Engineer: This site on 3-hydroxyanthranilate 3,4-dioxygenase mixes acidic and basic side chains with greasy patches and exposed backbone. How does a nanobody satisfy them all?
The target: MQLQYGMPLNLLDWAERNKGELKPPVCNAAIWPDGNYIINMVGGPNTRTDFHDNPTEEIFYQIKGNAYINVWDRGRFERIDLREGDVFLLPAHVIHSPQRPEPGLCFLVEQPRPPGAHDSLHWYCPVCAGEIWHISKQLESLVDDLPKAYQAFYAIGEEGRRCKHCGTVHPGKDYAAWHDMHLRAQH
The starting nanobody: DVQLVESGGGLVQPGGSLRLSCAASGDTDSIDRTGWYRQAPGKQRELVATITSDGDTYYADSVKGRFTISRDNAKNTVYLQMNSLRPEDTAVYYCNAKLDVSDRRSHDYWGQGTLVTVSS

Co-folded model of the target and the binder:
Amino acid sequence: MQLQYGMPLNLLDWAERNKGELKPPVCNAAIWPDGNYIINMVGGPNTRTDFHDNPTEEIFYQIKGNAYINVWDRGRFERIDLREGDVFLLPAHVIHSPQRPEPGLCFLVEQPRPPGAHDSLHWYCPVCAGEIWHISKQLESLVDDLPKAYQAFYAIGEEGRRCKHCGTVHPGKDYAAWHDMHLRAQH
Amino acid sequence: DVQLVESGGGLVQPGGSLRLSCAASGDTDSIDRTGWYRQAPGKQRELVATITSDGDTYYADSVKGRFTISRDNAKNTVYLQMNSLRPEDTAVYYCNAKLDVSDRRSHDYWGQGTLVTVSS
């Protein structure tokens, strides 16, 4: 019997063979890149300031180490912890930003996108949660256009990253600064 | 865009050496990791070695101690020095450049491949 995607594989064995791809600066790799589902192993550390609006559901299985997800919901930030061993089903359109401050392994499954569906990325002010910038694209365009969108946002300078509601300058890629600003604003 | 051109493949006897080169052009400042993969006939493409923009390296267990990856930033070129070659190293070697797109996705640029044959 010749199965299109091969025989069952052991995830930990696969992760060991592919550990060179599961560490900074690029911490992810597709397990079955030709499959219909989008199935990745995600390592760490990797922290981010962008938030993602996925039109489909995502499954997180945190195999090793701890992570968390920042969620933007109606002008507020919430935190969802992903402890080692946790399985989590994220509903569609929950705007989220996974944070992986330590080495680890997460098995991530996403649905194929329906025709015409858009993913979007958002950058929010750490102080007032106002939207500073976003990009919305069909999935095929995300692979080709997303690096350009990231470069454009980070290159627009301090005035382009200034929150129009409160005047805070978004720190760009610097999650540590973003997080510190957010924590300070809570007090 | 990024363009990658490999060179340096060829026929070599077991125990011999080859040096592969990967010249990068285009928008190379955005590259997070450059590396070499190889694919033998009828097998899956496998990672051989990587080097990050910061100079950190990784090697597959099958090539540790025999292969060395290095970078010349002035030439935008990454090298794979292959020593003590074995018949099982026979494959098409592909240069890869990888960009971090999201926390769970990357974008790959691939070269055309260069054939390495190790046989007596």

Analyst: Nothing here is measured, since every structure and effect comes from prediction. Numbering runs sequentially along each chain, not by an antibody scheme. Mutations are always in the binder, and each step is compared with the template, the best design so far.

Engineer: Evaluate arginine in place of Leu99 and lysine in place of Arg104, in CDR3.

Analyst: Predicted affinity increases, making this the template. Arg99 rests on target Pro147 as leucine does. Lys104 keeps the salt bridge to target Glu58, loses that to Glu110 and adds a hydrogen bond to His96. Neither mutation can be credited alone.

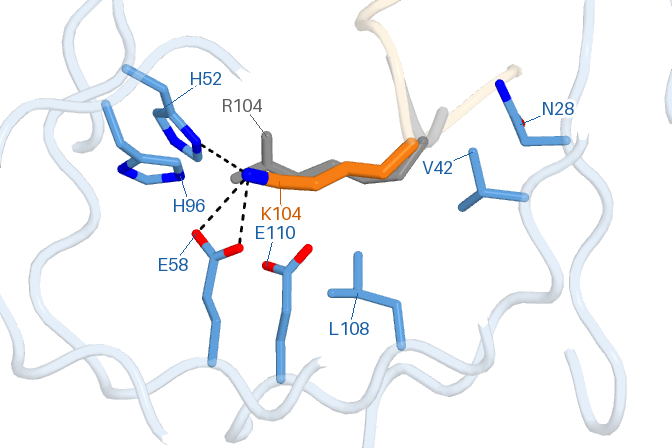
Lysine in place of Arg104 near target Glu58, His96 and Glu110, with the old side chain gray, the new orange and the target's residues blue. Dashes in these pictures mark polar contacts in a single prediction; the text counts only contacts that most of the models share.

Engineer: Would serine in place of Lys104 and tyrosine in place of Arg105 mature predicted affinity?

Analyst: Yes, in the prediction, and both carry forward. Ser104 gives up the salt bridge but keeps a backbone hydrogen bond to target Asn40. Arg105 pairs with target Glu110 but sits near the like-charged Arg113. Tyrosine hydrogen-bonds to both and lies against Ile38, Leu142 and Leu146, plausibly trading repulsion for hydrophobic contact.

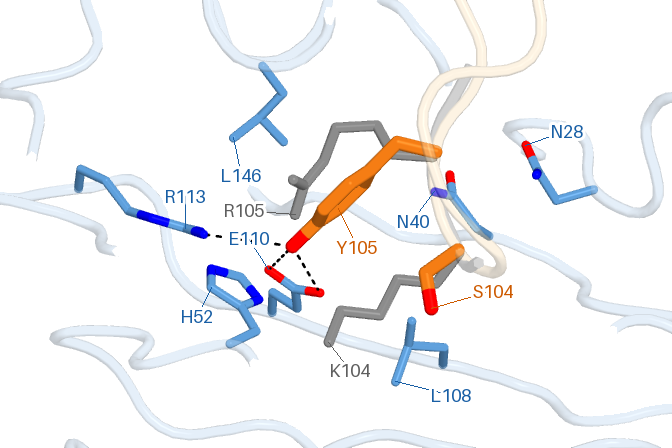
Tyrosine in place of Arg105 and serine in place of Lys104, near target Asn40, Glu110 and Arg113.

Engineer: Is weaker binding predicted with alanine in place of Asp100 and glycine in place of His107, in CDR3?

Analyst: Yes, far weaker binding is predicted. Alanine forfeits the salt bridge to target Arg48, and binder Asp103 taking it up apparently cannot compensate. Glycine loses the hydrogen bond to target Asp144 and only grazes Val143.

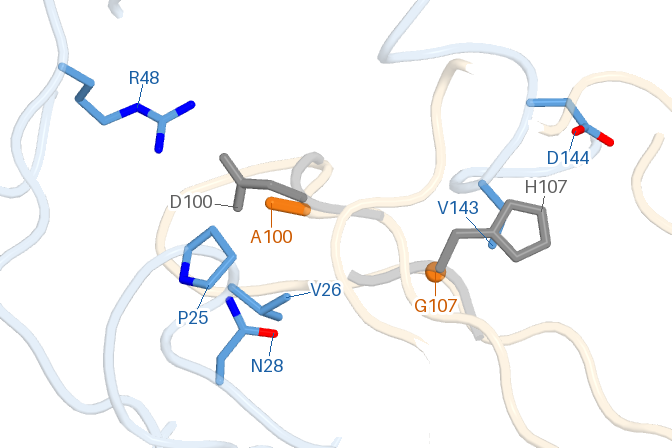
Alanine in place of Asp100 and glycine in place of His107, near target Arg48, Val143 and Asp144.

Engineer: Evaluate serine in place of Arg33, in CDR1, and valine in place of Tyr58, in CDR2.

Analyst: Predicted affinity falls sharply. In the template, Arg33 pairs with target Glu21 and hydrogen-bonds to the Lys23 and Val26 backbone, while Tyr58 covers Lys19 and Gly20. The variant has no reliable placement, so its contacts are unknown.

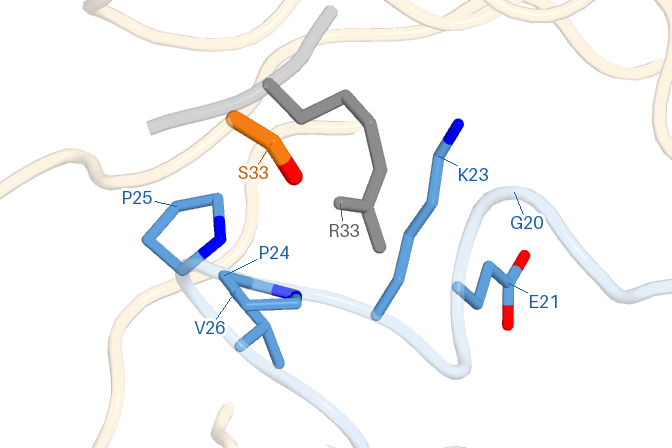
Serine in place of Arg33, near target Glu21, Lys23 and Val26.

Engineer: Are glutamate in place of CDR1's Asp32, aspartate in place of Tyr58 and glycine in place of His107 expected to mature affinity?

Analyst: No, modelled affinity stays about flat, so the template stands. Glu32 keeps aspartate's contact with target Pro25 and Val26, Asp58 trades Lys19 contact for a salt bridge to Lys23, and Gly107 again loses Asp144. This suggests that losing Asp100 and Arg33 drives the earlier drops.

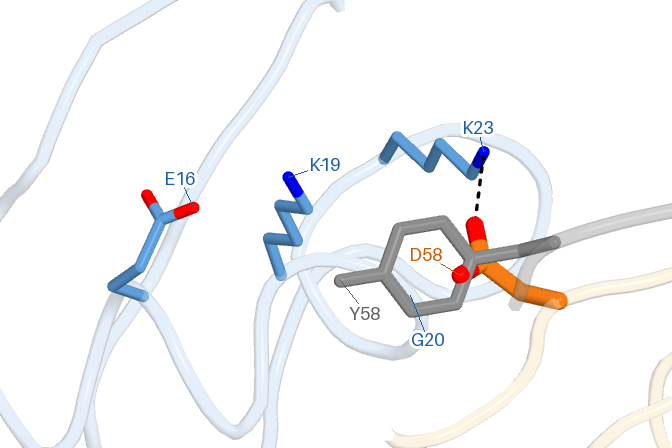
Aspartate in place of Tyr58, near target Lys19, Gly20 and Lys23.

Engineer: Are asparagine in place of Asp32 and glycine in place of CDR3's Val101 expected to weaken binding?

Analyst: Yes, greatly, by prediction. Asn32 keeps target Pro25 but loses Val26. Valine nestles against target Val143, Leu146 and Pro147, whereas glycine holds nothing steadily. It may also loosen the loop, since binder Asp100 loses its salt bridge.

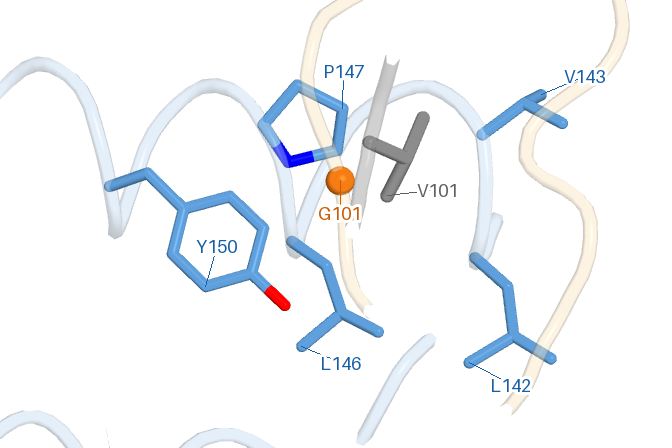
Glycine in place of Val101, near target Val143, Leu146 and Pro147.

Engineer: Evaluate glutamate in place of Asp32, alanine in place of Asp100 and glycine in place of His107.

Analyst: Computed affinity decreases steeply. Glu32 touches only target Pro25, Gly107 skims Val143, and the bridge from position 100 to Arg48 disappears. Glu32 and Gly107 are tolerated alongside Asp58, which points to the alanine.

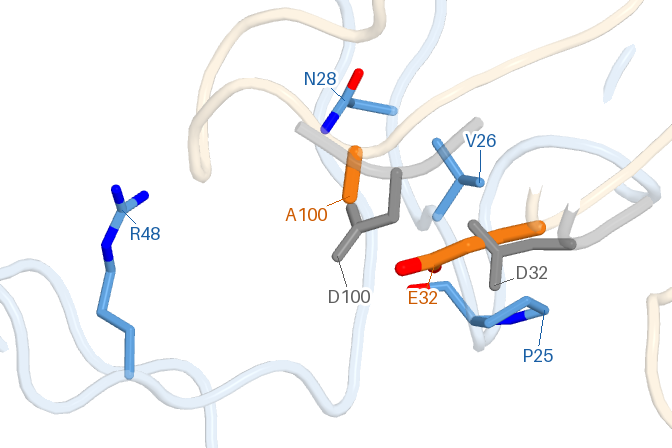
Glutamate in place of Asp32 and alanine in place of Asp100, near target Pro25, Val26 and Arg48.

Engineer: Would methionine in place of both Arg33 and Tyr105, with tyrosine in place of CDR3's Ser106, mature modelled affinity?

Analyst: No, they are predicted to erode it. Met33 still touches target Glu21 and Val26, but without polar bonds. Met105 shifts to Leu139 and Val143, losing tyrosine's hydrogen bonds. Tyr106 exchanges serine's bonds to Asn28 for packing and a bond to the Ala30 backbone. The polar losses probably outweigh the gains.

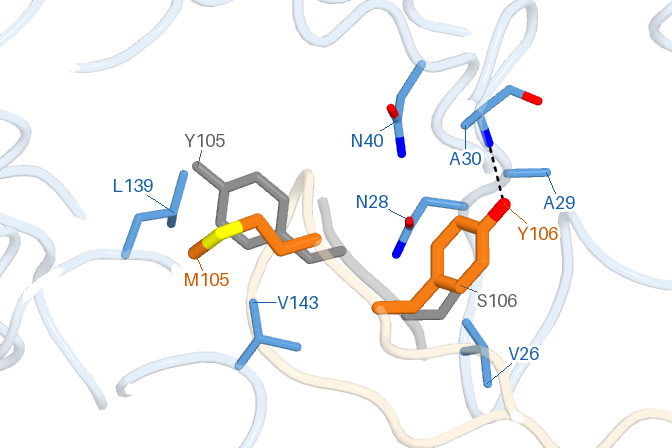
Methionine in place of Tyr105 and tyrosine in place of Ser106, near target Asn28, Ala30 and Leu139.

Engineer: Is weaker binding expected from alanine in place of Asp100 and tyrosine in place of His107?

Analyst: Yes, weaker binding is expected. Ala100 touches target Val26 instead of pairing with Arg48, and Tyr107 keeps Val143 but loses Asp144. The drop is smaller than with Gly107, perhaps because the ring preserves packing.

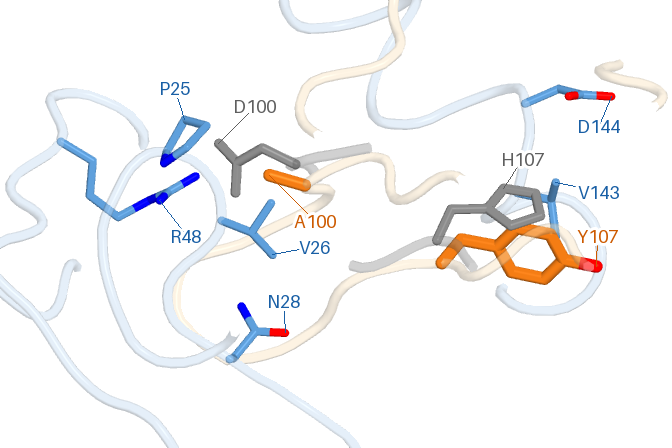
Alanine in place of Asp100 and tyrosine in place of His107, near target Val26, Arg48 and Val143.

Engineer: Evaluate glutamate in place of Asp32, glycine in place of His107 and glutamine in place of CDR3's Asp108.

Analyst: Predicted affinity increases, and all three enter the template. Glu32 retains target Pro25 and Val26, Gly107 loses Asp144, and Gln108 brushes Ala30 where aspartate has no steady partner. Binder Arg33 and Lys98 gain hydrogen bonds to target backbone, but the mutated residues' own contacts hardly explain the improvement.

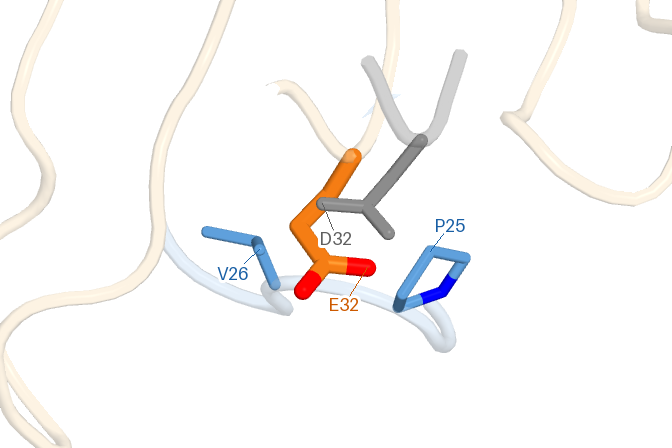
Glutamate in place of Asp32, near target Pro25 and Val26.

Engineer: Would glutamate in place of Asp27, in CDR1, and tryptophan in place of Asp103, in CDR3, mature computed affinity?

Analyst: No, expected affinity erodes. Position 27 goes from a glancing contact to a salt bridge with target Lys148. Trp103 reaches target His52, Leu121, Leu142 and Leu146, but abandons aspartate's bonds to Arg100 and Asn28. The binder shifts and its Arg33 loses the bridge to target Glu21, so the bulk may be disruptive.

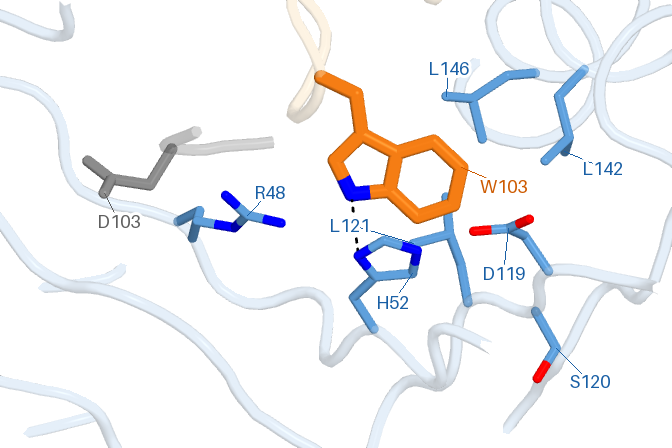
Tryptophan in place of Asp103 near target His52, Leu121 and Leu146, with the old binder laid onto the new pose.

Engineer: Are glutamate in place of Asp103 and arginine in place of Ser104 expected to weaken binding?

Analyst: Yes, much weaker binding is predicted. Glu103 keeps the bridge to target Arg100, and Arg104 bridges Glu58 and Glu110 where serine hydrogen-bonds to Glu110. These attractive contacts don't explain the drop, though two longer side chains might crowd the pocket.

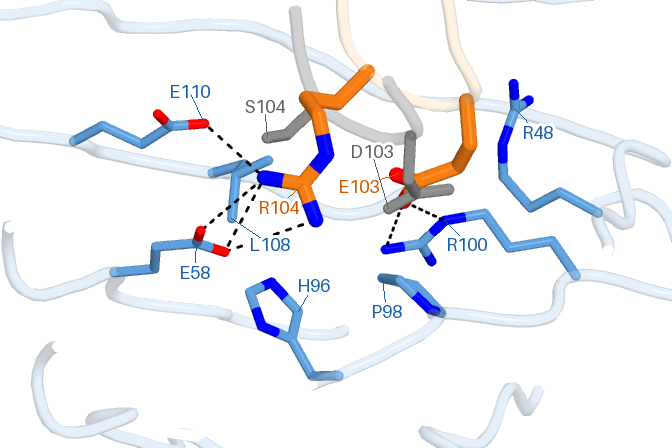
Glutamate in place of Asp103 and arginine in place of Ser104, near target Glu58, Arg100 and Glu110.

Engineer: Evaluate glycine in place of Arg33, with threonine in place of Ser102 and asparagine in place of Gln108 in CDR3.

Analyst: Modelled affinity drops heavily. Thr102 moves its backbone bond from target Asn28 to Arg48, and Asn108 loses the faint Ala30 contact. The likeliest cost is Gly33, which surrenders the bridge to target Glu21 and the bonds to the Gly20, Lys23, Pro25 and Val26 backbone.

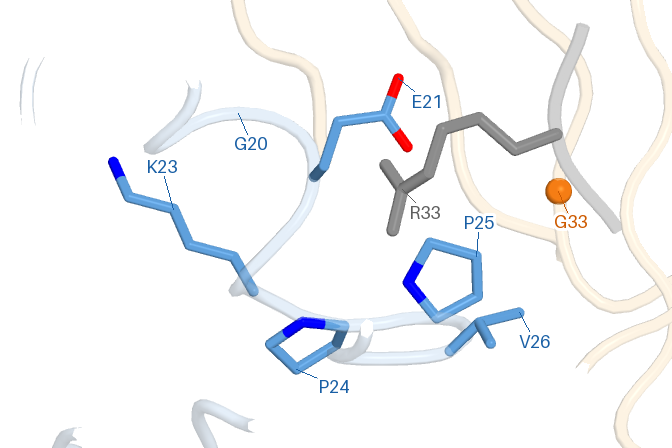
Glycine in place of Arg33, near target Gly20, Glu21, Lys23 and Val26.

Engineer: Would glutamate in place of Lys98 and tyrosine in place of Asp100, in CDR3, be expected to mature affinity?

Analyst: No, predicted affinity erodes severely. Glu98 turns a salt bridge with target Glu21 into a meeting of like charges. Tyr100 packs against target Val26 and Tyr150 and hydrogen-bonds to Arg48, but cannot supply aspartate's charge.

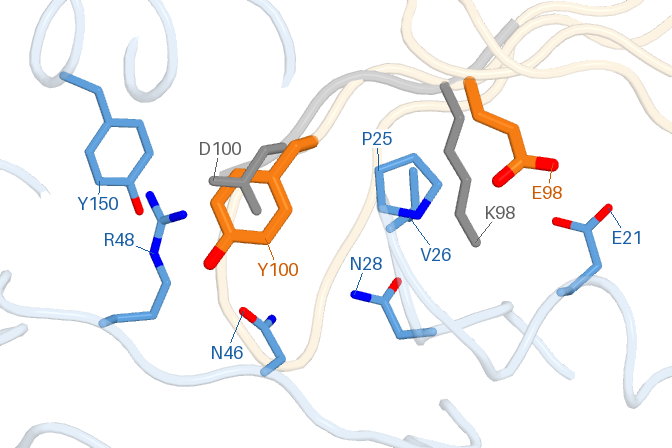
Tyrosine in place of Asp100 and glutamate in place of Lys98, near target Glu21, Arg48 and Tyr150.

Engineer: Is weaker binding predicted with threonine in place of Arg33, phenylalanine in place of Val101 and valine in place of Gly107?

Analyst: Yes, weaker binding is predicted. Phe101 loses a backbone bond to target Tyr150 but spreads across Leu139, Leu142, Val143 and Leu146, and Val107 firms up contact with Val143. That apparently cannot offset Thr33, which is too short to reproduce arginine's bonds.

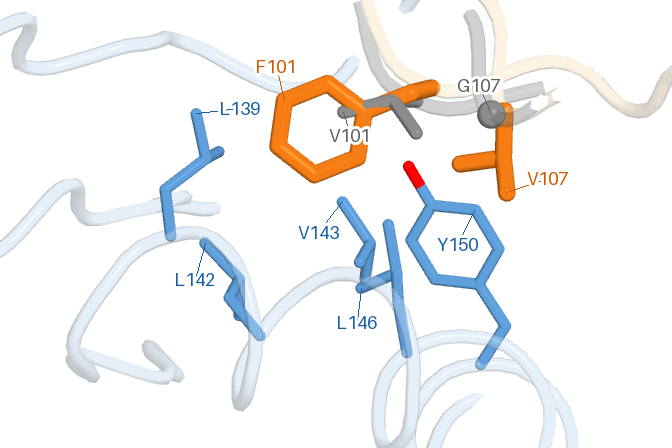
Phenylalanine in place of Val101 and valine in place of Gly107, near target Leu139, Val143 and Leu146.

Engineer: Which design is best overall, and what does this target want?

Analyst: The template carrying Glu32, Arg99, Ser104, Tyr105, Gly107 and Gln108. It is predicted to bind far better than the start, with moderate confidence in its interface.
Its sequence: DVQLVESGGGLVQPGGSLRLSCAASGDTDSIERTGWYRQAPGKQRELVATITSDGDTYYADSVKGRFTISRDNAKNTVYLQMNSLRPEDTAVYYCNAKRDVSDSYSGQYWGQGTLVTVSS

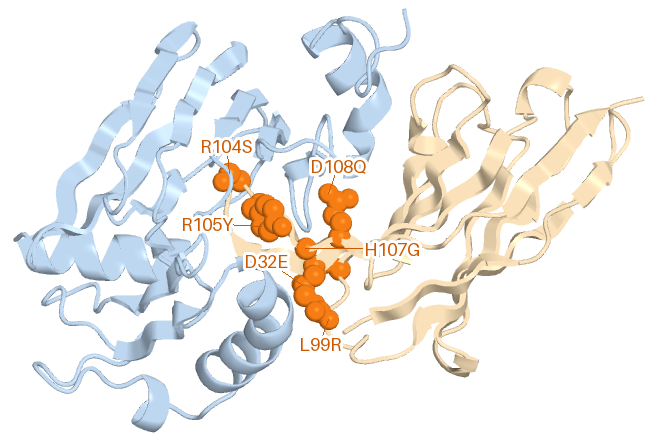
The whole final complex, target pale blue and binder pale orange, with side chains that differ from the start as orange spheres.

The predictions favor binder Arg33 and Lys98 facing target Glu21, with the arginine also bonding to the neighboring backbone. They favor short acids at binder positions 100 and 103, opposite target Arg48 and Arg100. Position 101 suits a hydrophobic side chain against target Val143, and small Ser104 with aromatic Tyr105 suits the pocket around target Glu110 and Ile38. Binder positions 58 and 107 look more forgiving.

Because mutations come in groups, these preferences are inferences. The predictions argue against replacing Arg33 or Asp100 with neutral residues, putting an acid at 98, stripping 101 to glycine, or enlarging 103 and 104 merely to add contacts.